# A nanobody against the helical face of a DUF1273 protein

The surface covered by this nanobody was largely helical. It belonged to a DUF1273 domain-containing protein from a Clostridiales bacterium, and it combined leucine and isoleucine side chains with polar groups and several arginines.

Target sequence: MNLCNITPPEQTCCFTGHRRIQPSQVEELNKRLSSIIDTLYKEGVRHFRCGGALGFDSLAALAVIRSKREHSDIRLILILPCIDQTHGWSRADERIYERIRESADEVVYTATEYSRQNMLLRDRALVDGCGICVAYMNSASGGTGYTVRYAVRSGLRVLNLGKSAIPIFTTA

Starting nanobody (VHH) sequence: EVKLVESGGGLVQPGGSLRLSCAASGSNSFMVIMGWYRQTPGKQRDLVADIILGGITYYGDSVKGRFTISRDNTKNTVYLQMNSLKPEDTAVYYCYGHQLQRPEYWGQGTQVTVSS

The two are predicted to dock like this:
């Protein structure tokens, strides 16, 4: 099934963020994710794309799943880099991933095996076709920085839940 | 320090009901998943039920339809409603919690005994 062929970009949001979340930030971030998803829903967003990584990706997916319980037209799409990405994860983290994957409306694997290049391909697939990107970025370096820069260059509206002092480039 | 404190265990006749509670407290105690394991002497802990942010629940096969897990995020508390209790439900019930990428937290356990 290919939901991207029938969905306008303005109705599609992707999430990107750091893999580690300080325990002190989890509750507030969970609340902010619910709030921003509700706002976007009221603006007409229906399709939400998440990666399968630990950290922000997990919290974002869980917030979308929570919103799906109240809004049956919300769709969760997982854009995953490879089939076996949970190697080395704790059993508890793997259980959370399994539950998220089982709750998704669509699961897309962008590659069969892990590689740096395949992670970059996943990051682009996460963004392509979206009008909005919700980010959790506290540093401009790394994979999150790459994805946010790609989203900015692609013309997406980027909303950062991370440090407000980090410049988020916009089309000006 | 994060602490998980169970309550609500006790002795009940077969067919009866109990409601377990587990409150998470302490600095940075918000959990992504909370739930219950149970253990009988000489056996490994078995997952009874858990609930993840987003309302996703899981139940072990032996308790489906009889037990209900729920969560109050404002009180950082998970509940296990246990109905139609059977002697084989007799065990020490442990609350557990997990915050992502950290070791699981465990309660001290509460005894549930189902006996006539």
């Amino acid at each position: 099934m290919n939901l991207c062929n029938i969905t306008p970009p303005e109705q599609t949001c992707c999430f990107t963020g750091h893999r580690r979340i300080q325990p002190s930030q989890v509750e507030e971030l969970n609340k902010r994710l619910s709030s921003i998803i509700d706002t976007l829903y009221k603006e007409g967003v229906r399709h939400f794309r998440c990666g399968g990584a630990l950290g922000f990706d997990s919290l974002a997916a869980l917030a979308v799943i929570r919103s799906k319980r109240e809004h049956s037209d919300i769709r969760l799409i997982l854009i995953l880099p490879c089939i076996d990405q949970t190697h080395g994860w704790s059993r508890a983290d793997e259980r959370i991933y399994e539950r998220i994957r089982e709750s998704a409306d669509e699961v897309v694997y962008t590659a069969t095996e892990y590689s740096r290049q395949n992670m970059l391909l996943r990051d682009r697939a996460l963004v392509d076709g979206c009008g909005i990107c919700v980010a959790y970025m506290n540093s401009a370096s790394g994979g999150t920085g790459y994805t946010v820069r790609y989203a900015v260059r692609s013309g997406l509206r980027v909303l950062n839940l991370g440090k407000s002092a980090i410049p988020i480039f916009t089309t000006a | 320090e994060v602490k998980l404190v169970e309550s609500g265990g006790g002795l009940v006749q077969p067919g009866g009901s109990l409601r377990l509670s587990c409150a998470a407290s302490g600095s940075n105690s918000f959990m992504v998943i909370m739930g219950w394991y149970r253990q009988t002497p000489g056996k490994q802990r078995d997952l009874v039920a858990d609930i993840i942010l987003g309302g996703i629940t899981y139940y072990g096969d032996s308790v489906k339809g009889r037990f209900t897990i729920s969560r109050d995020n404002t009180k950082n508390t998970v509940y296990l409603q246990m109905n139609s209790l059977k002697p084989e439900d007799t065990a020490v019930y442990y609350c557990y919690g997990h915050q992502l990428q950290r070791p699981e937290y465990w309660g001290q356990g509460t005894q549930v005994t189902v006996s006539s």

Residues are numbered sequentially along each chain, without an antibody numbering scheme. At the outset, the binder's CDR1 loop lay against target P23, S24, V26, E27 and N30, CDR2 against L62, I65 and R99, and CDR3 against L54, S58, L59, A92 and D93. All three loops reached target I96. Every structure and outcome described here was computed, and none was confirmed by experiment.

## Step 1: I33K

Binder I33, in CDR1, rested against target I96. In the modelled complex, I33K was an affinity-reducing substitution, and the starting design remained the current lead. The lysine only grazed target R95 and I96. Binder V32 lost its contact with I96, although binder L53 gained a backbone hydrogen bond to target R66. A long cationic side chain probably fitted poorly beside a hydrophobic residue flanked by arginines.

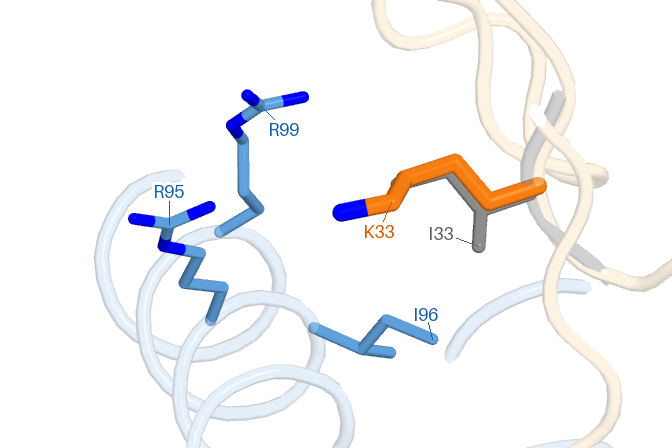
I33K beside target R95, I96 and R99, with the old side chain in gray, the new one in orange and target residues in blue. Throughout, dashed lines are the polar contacts of just the one model drawn; only those that persist from model to model count as bonds in the text.

## Step 2: G55D

Binder G55, in CDR2, lightly brushed target R69. With G55D, the binder was predicted to bind less tightly, and the substitution was dropped. The aspartate made a backbone hydrogen bond to R69, but binder V32 left target I96 and binder Q101 lost its hydrogen bond to the backbone of target R19. Replacing a flexible glycine may have shifted how the loops sat.

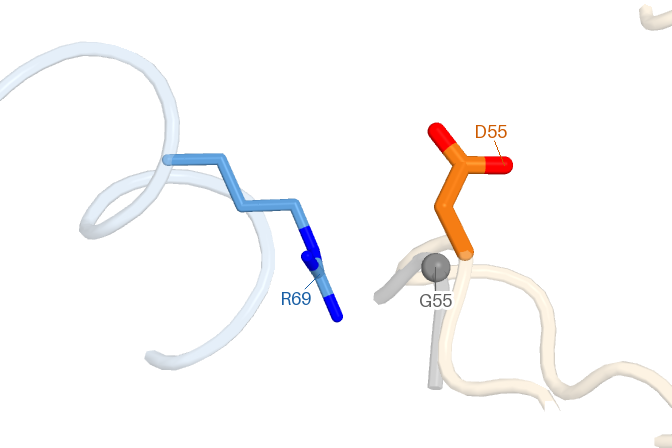
G55D beside target R69.

## Step 3: L100F

Binder L100, in CDR3, lay against target S58, L59 and I96. After L100F, the predicted affinity was higher, and the variant became the current lead. Phenylalanine kept those contacts and also reached target G55. Binder Q99 met target V26, while binder Q101 lost its hydrogen bond to target R19. The larger ring probably filled this mostly nonpolar site more completely.

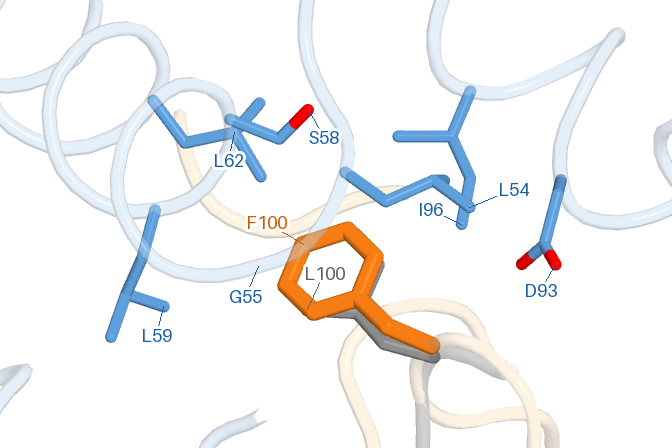
L100F among target L54, G55, S58, L59, L62, D93 and I96.

## Step 4: Q101G

Binder Q101, in CDR3, touched target L54 and made a backbone hydrogen bond to target D93. As a variant of the current lead, Q101G was predicted to be about equally effective, and it was not retained. Glycine gave up the L54 contact but kept the hydrogen bond, suggesting that the main chain mattered more here than the side chain.

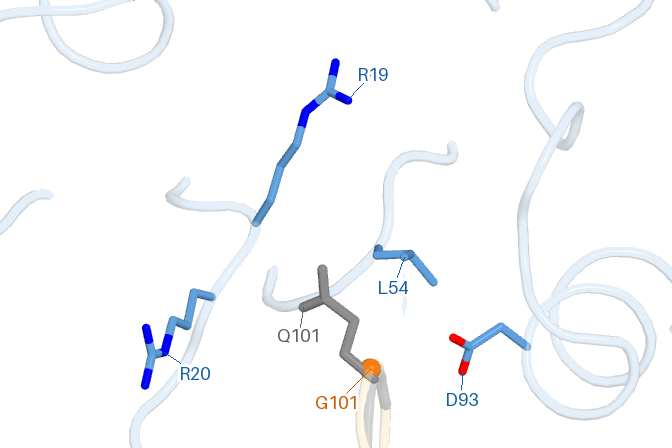
Q101G beside target R19, R20, L54 and D93.

## Step 5: F30R, G54N and G55D

Binder F30, in CDR1, lay across target V26, E27 and N30, while binder G54 and G55 made backbone hydrogen bonds to target R69. Together, F30R, G54N and G55D were a strongly affinity-reducing change in the prediction, and all were discarded.

The arginine only skimmed target P23 and E27, and the asparagine lost the bond to R69. The aspartate formed salt bridges with target R66 and R69, which evidently did not compensate. Losing the aromatic contact and restricting the glycine pair could both have contributed.

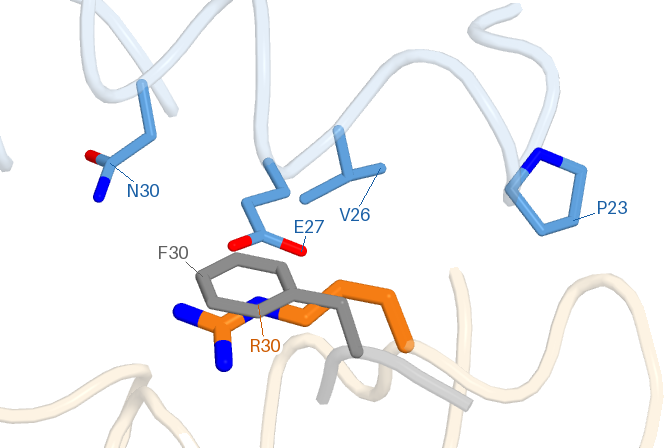
F30R beside target P23, V26, E27 and N30.

## Step 6: D50L, G55R and F100L

Binder D50, in CDR2, formed a salt bridge with target R99. Binder G55 hydrogen-bonded to target R69, and binder F100 contacted target G55, S58, L59 and I96. With D50L, G55R and F100L, the binder was expected to bind far less tightly, so the current lead stood.

The variant could not be placed reliably on the target. Reversing step 3 probably explained part of the loss. Removing a salt bridge and bringing arginine near target arginines may have added to it, but the effects could not be separated.

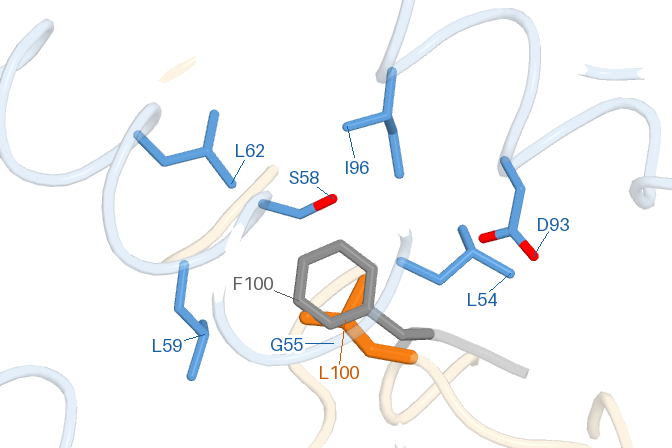
F100L among target L54, G55, S58, L59, L62, D93 and I96.

## Step 7: F30N

This substitution replaced only the binder ring that covered target V26, E27 and N30. After F30N, the computed affinity was much lower, and phenylalanine stayed. No dependable binding geometry emerged. A small polar amide presumably could not replace the broad contact between an aromatic ring and the helix surface.

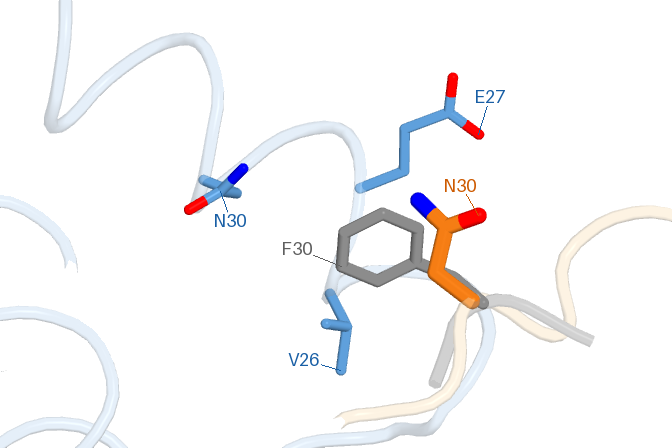
F30N beside target V26, E27 and N30.

## Step 8: I33A

In the current lead, binder I33 made only glancing contact with target I96 and R99. The I33A variant was predicted to be a stronger binder, and it became the current lead, with L100F retained.

Alanine had no persistent target contact. Binder F100 exchanged target G55 for L54, while binder V32 and Q99 lost their contacts with target I96 and V26, respectively. These changes did not readily explain the gain. A small residue may have let neighboring loops settle better, which would also fit the poorer result with lysine.

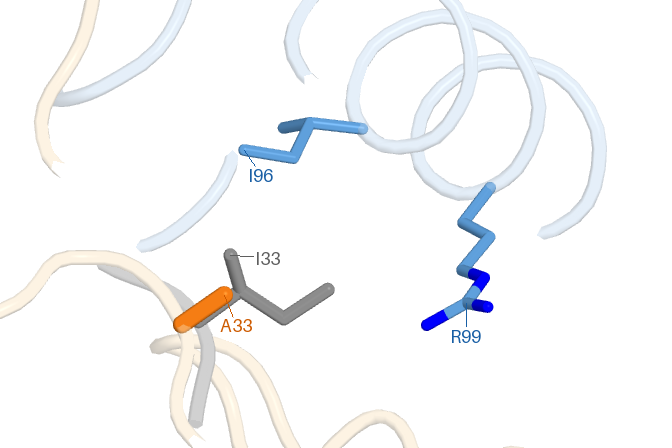
I33A beside target I96 and R99.

## Step 9: L53V, Y58N and Y96F

In CDR2, binder L53 touched target L62 and binder Y58 leaned on target R99. In CDR3, binder Y96 just reached target R95. The combination of L53V, Y58N and Y96F was strongly affinity-reducing in the modelled complex and was set aside.

Valine contacted target N30 instead, asparagine still met R99, and phenylalanine made no lasting contact. Binder G54 lost its bond to target R69, and binder I56 parted from R99. The smaller side chains may have unsettled CDR2, though no substitution was tested alone.

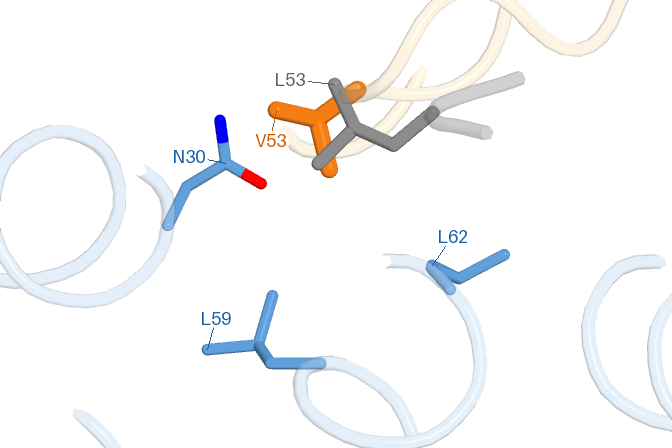
L53V beside target N30, L59 and L62.

## Step 10: Q101G

Q101G recurred, now alongside I33A, with binder Q101 still touching target L54 and hydrogen-bonding to target D93. With glycine, the binder was predicted to bind about as tightly, and the current lead was unchanged. Again the backbone bond survived while the L54 contact disappeared, implying that the glutamine side chain added little.

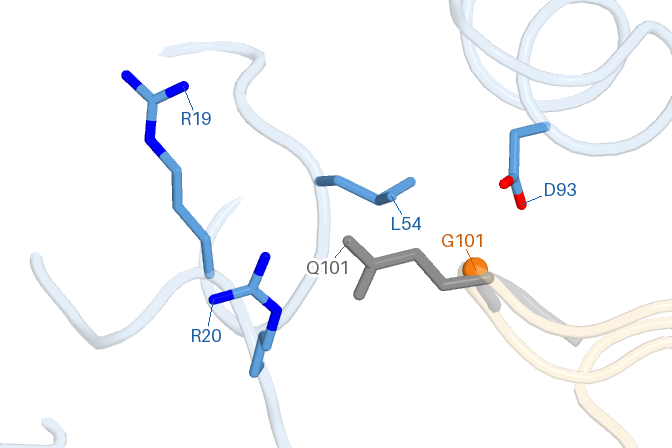
Q101G with target R19, R20, L54 and D93.

## Step 11: F100K

Binder F100 sat among target L54, S58, L59 and I96. After F100K, the predicted affinity was far lower, and the substitution was rejected. The complex had no trustworthy arrangement from which to read contacts. Burying a charge among these mostly nonpolar residues would probably have cost hydration while sacrificing the ring's contact area.

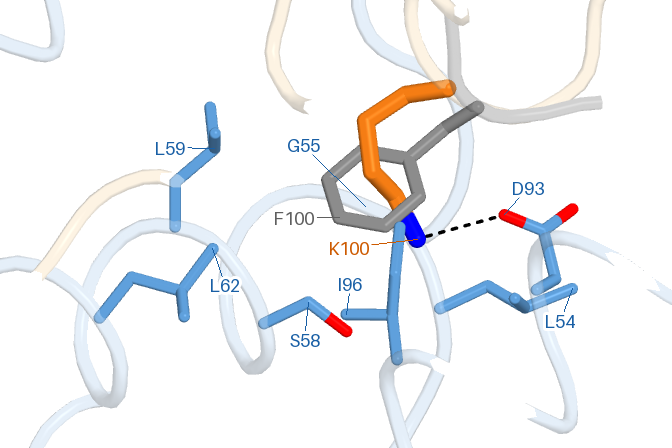
F100K among target L54, G55, S58, L59, L62, D93 and I96.

## Step 12: Y96W

Binder Y96 had only marginal contact with target R95. As a variant of the current lead, Y96W was computed to be a roughly equal binder and was not carried forward. Tryptophan rested more fully against R95, and binder E104 met target A92. The added contact may have been too peripheral to matter.

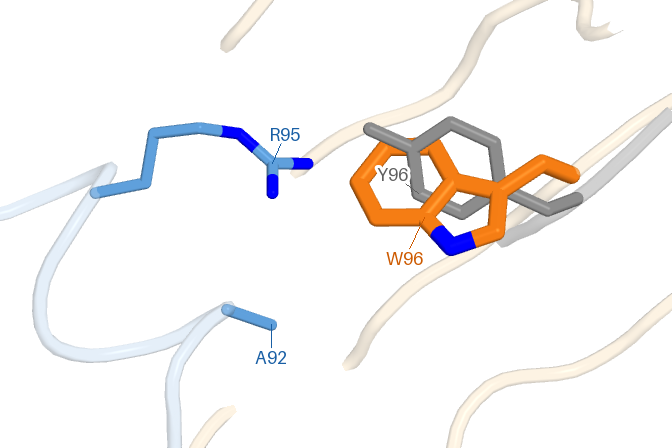
Y96W beside target A92 and R95.

## Step 13: N28L, G55Y and F100R

Binder N28, in CDR1, touched target P23 and S24, binder G55 hydrogen-bonded to target R69, and binder F100 lay among target L54, S58, L59 and I96. N28L, G55Y and F100R together were predicted to be sharply affinity-reducing, and none was kept. The binder's placement became uncertain. By analogy with F100K, the charge at position 100 was a likely cause, although the other substitutions may have contributed.

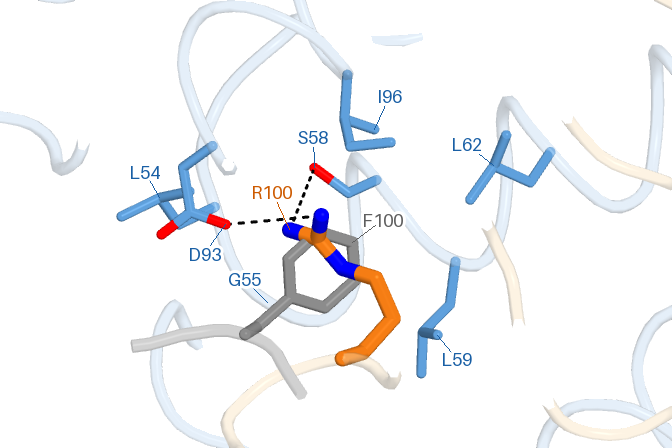
F100R among target L54, G55, S58, L59, L62, D93 and I96.

## Step 14: L53F, G55L and Y96M

Binder L53 contacted target L62, binder G55 hydrogen-bonded to target R69, and binder Y96 grazed target R95. With L53F, G55L and Y96M, the modelled binder held the target less tightly, and the current lead stayed.

Phenylalanine spread across target V26, N30, L59 and L62. Leucine met target L62, R66 and R69 and kept the backbone bond, while methionine only brushed R95. However, binder G54 lost its bond to R69, and binder N28 left target P23. The extra bulk may have gained contacts at the expense of overall fit.

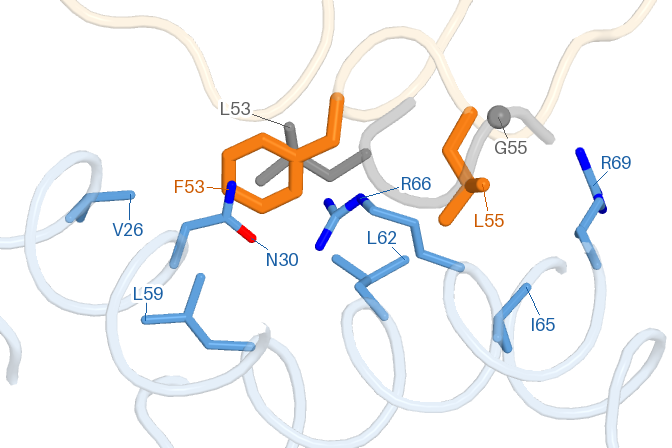
L53F and G55L among target V26, N30, L59, L62, I65, R66 and R69.

## Step 15: N28G, R102L and E104N

Binder N28 lay against target P23 and S24. In CDR3, binder R102 touched P23 and sat near the like charge of target R20, while binder E104 skimmed target A92. After N28G, R102L and E104N, the predicted affinity was higher, and all three entered the current lead.

The new residues made only faint contacts: glycine with P23 and S24, leucine with P23, and asparagine with A92. Binder F100 regained target G55. Relief of repulsion from R20 was a plausible explanation, but no single substitution could be credited.

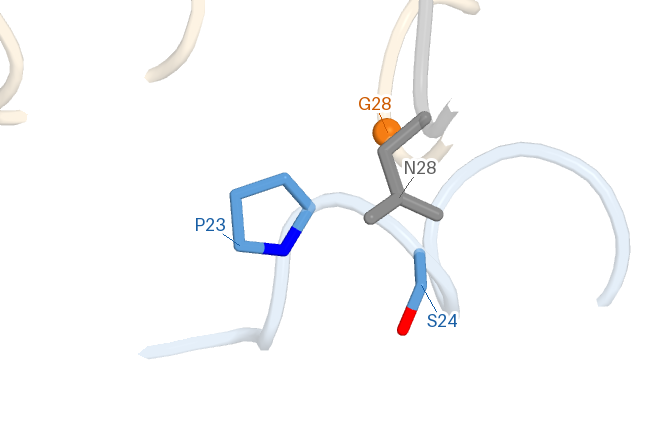
N28G beside target P23 and S24.

## The final design and the target's preferences

The best design carried N28G, I33A, L100F, R102L and E104N. It was predicted to bind far better than the starting nanobody, and its interface was modelled with confidence.

Final sequence: EVKLVESGGGLVQPGGSLRLSCAASGSGSFMVAMGWYRQTPGKQRDLVADIILGGITYYGDSVKGRFTISRDNTKNTVYLQMNSLKPEDTAVYYCYGHQFQLPNYWGQGTQVTVSS

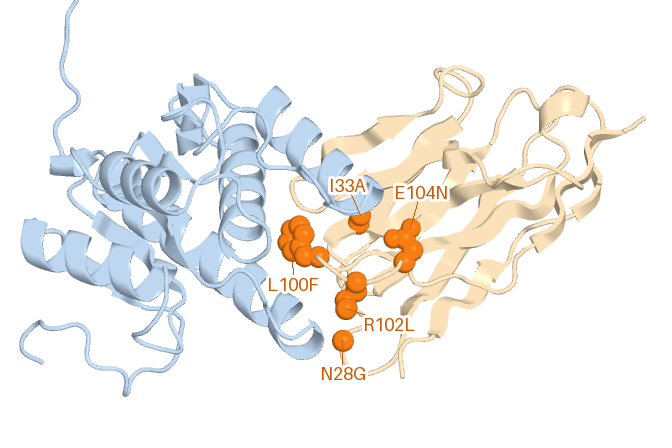
The whole final complex, with the target in pale blue, the binder in pale orange and side chains that differ from the start as orange spheres.

The predictions favored aromatic anchors at binder positions 30 and 100. F30 covered target V26, E27 and N30, and F100 finally lay against target L54, G55, S58 and I96. Asparagine at 30 and lysine at 100 were each very costly, and leucine at 100 was inferior to the ring.

In CDR2, the favored design kept binder D50 paired with target R99, surrounded by binder I52, I56 and Y58. Binder L53 met target L62, and the glycines at 54 and 55 made backbone bonds to target R69. Most evidence for this loop came from combined substitutions. Hydrogen bonds from binder Y37 to target R95 and from binder H98 to target D93 persisted but were never tested.

Elsewhere on the binder, the predictions favored a small residue at 33 and, less certainly, an uncharged one at 102, while tolerating glycine at 101 and tryptophan at 96. They argued against polar or charged anchors, lysine at 33 and replacement of the CDR2 glycines, even where a replacement added contacts.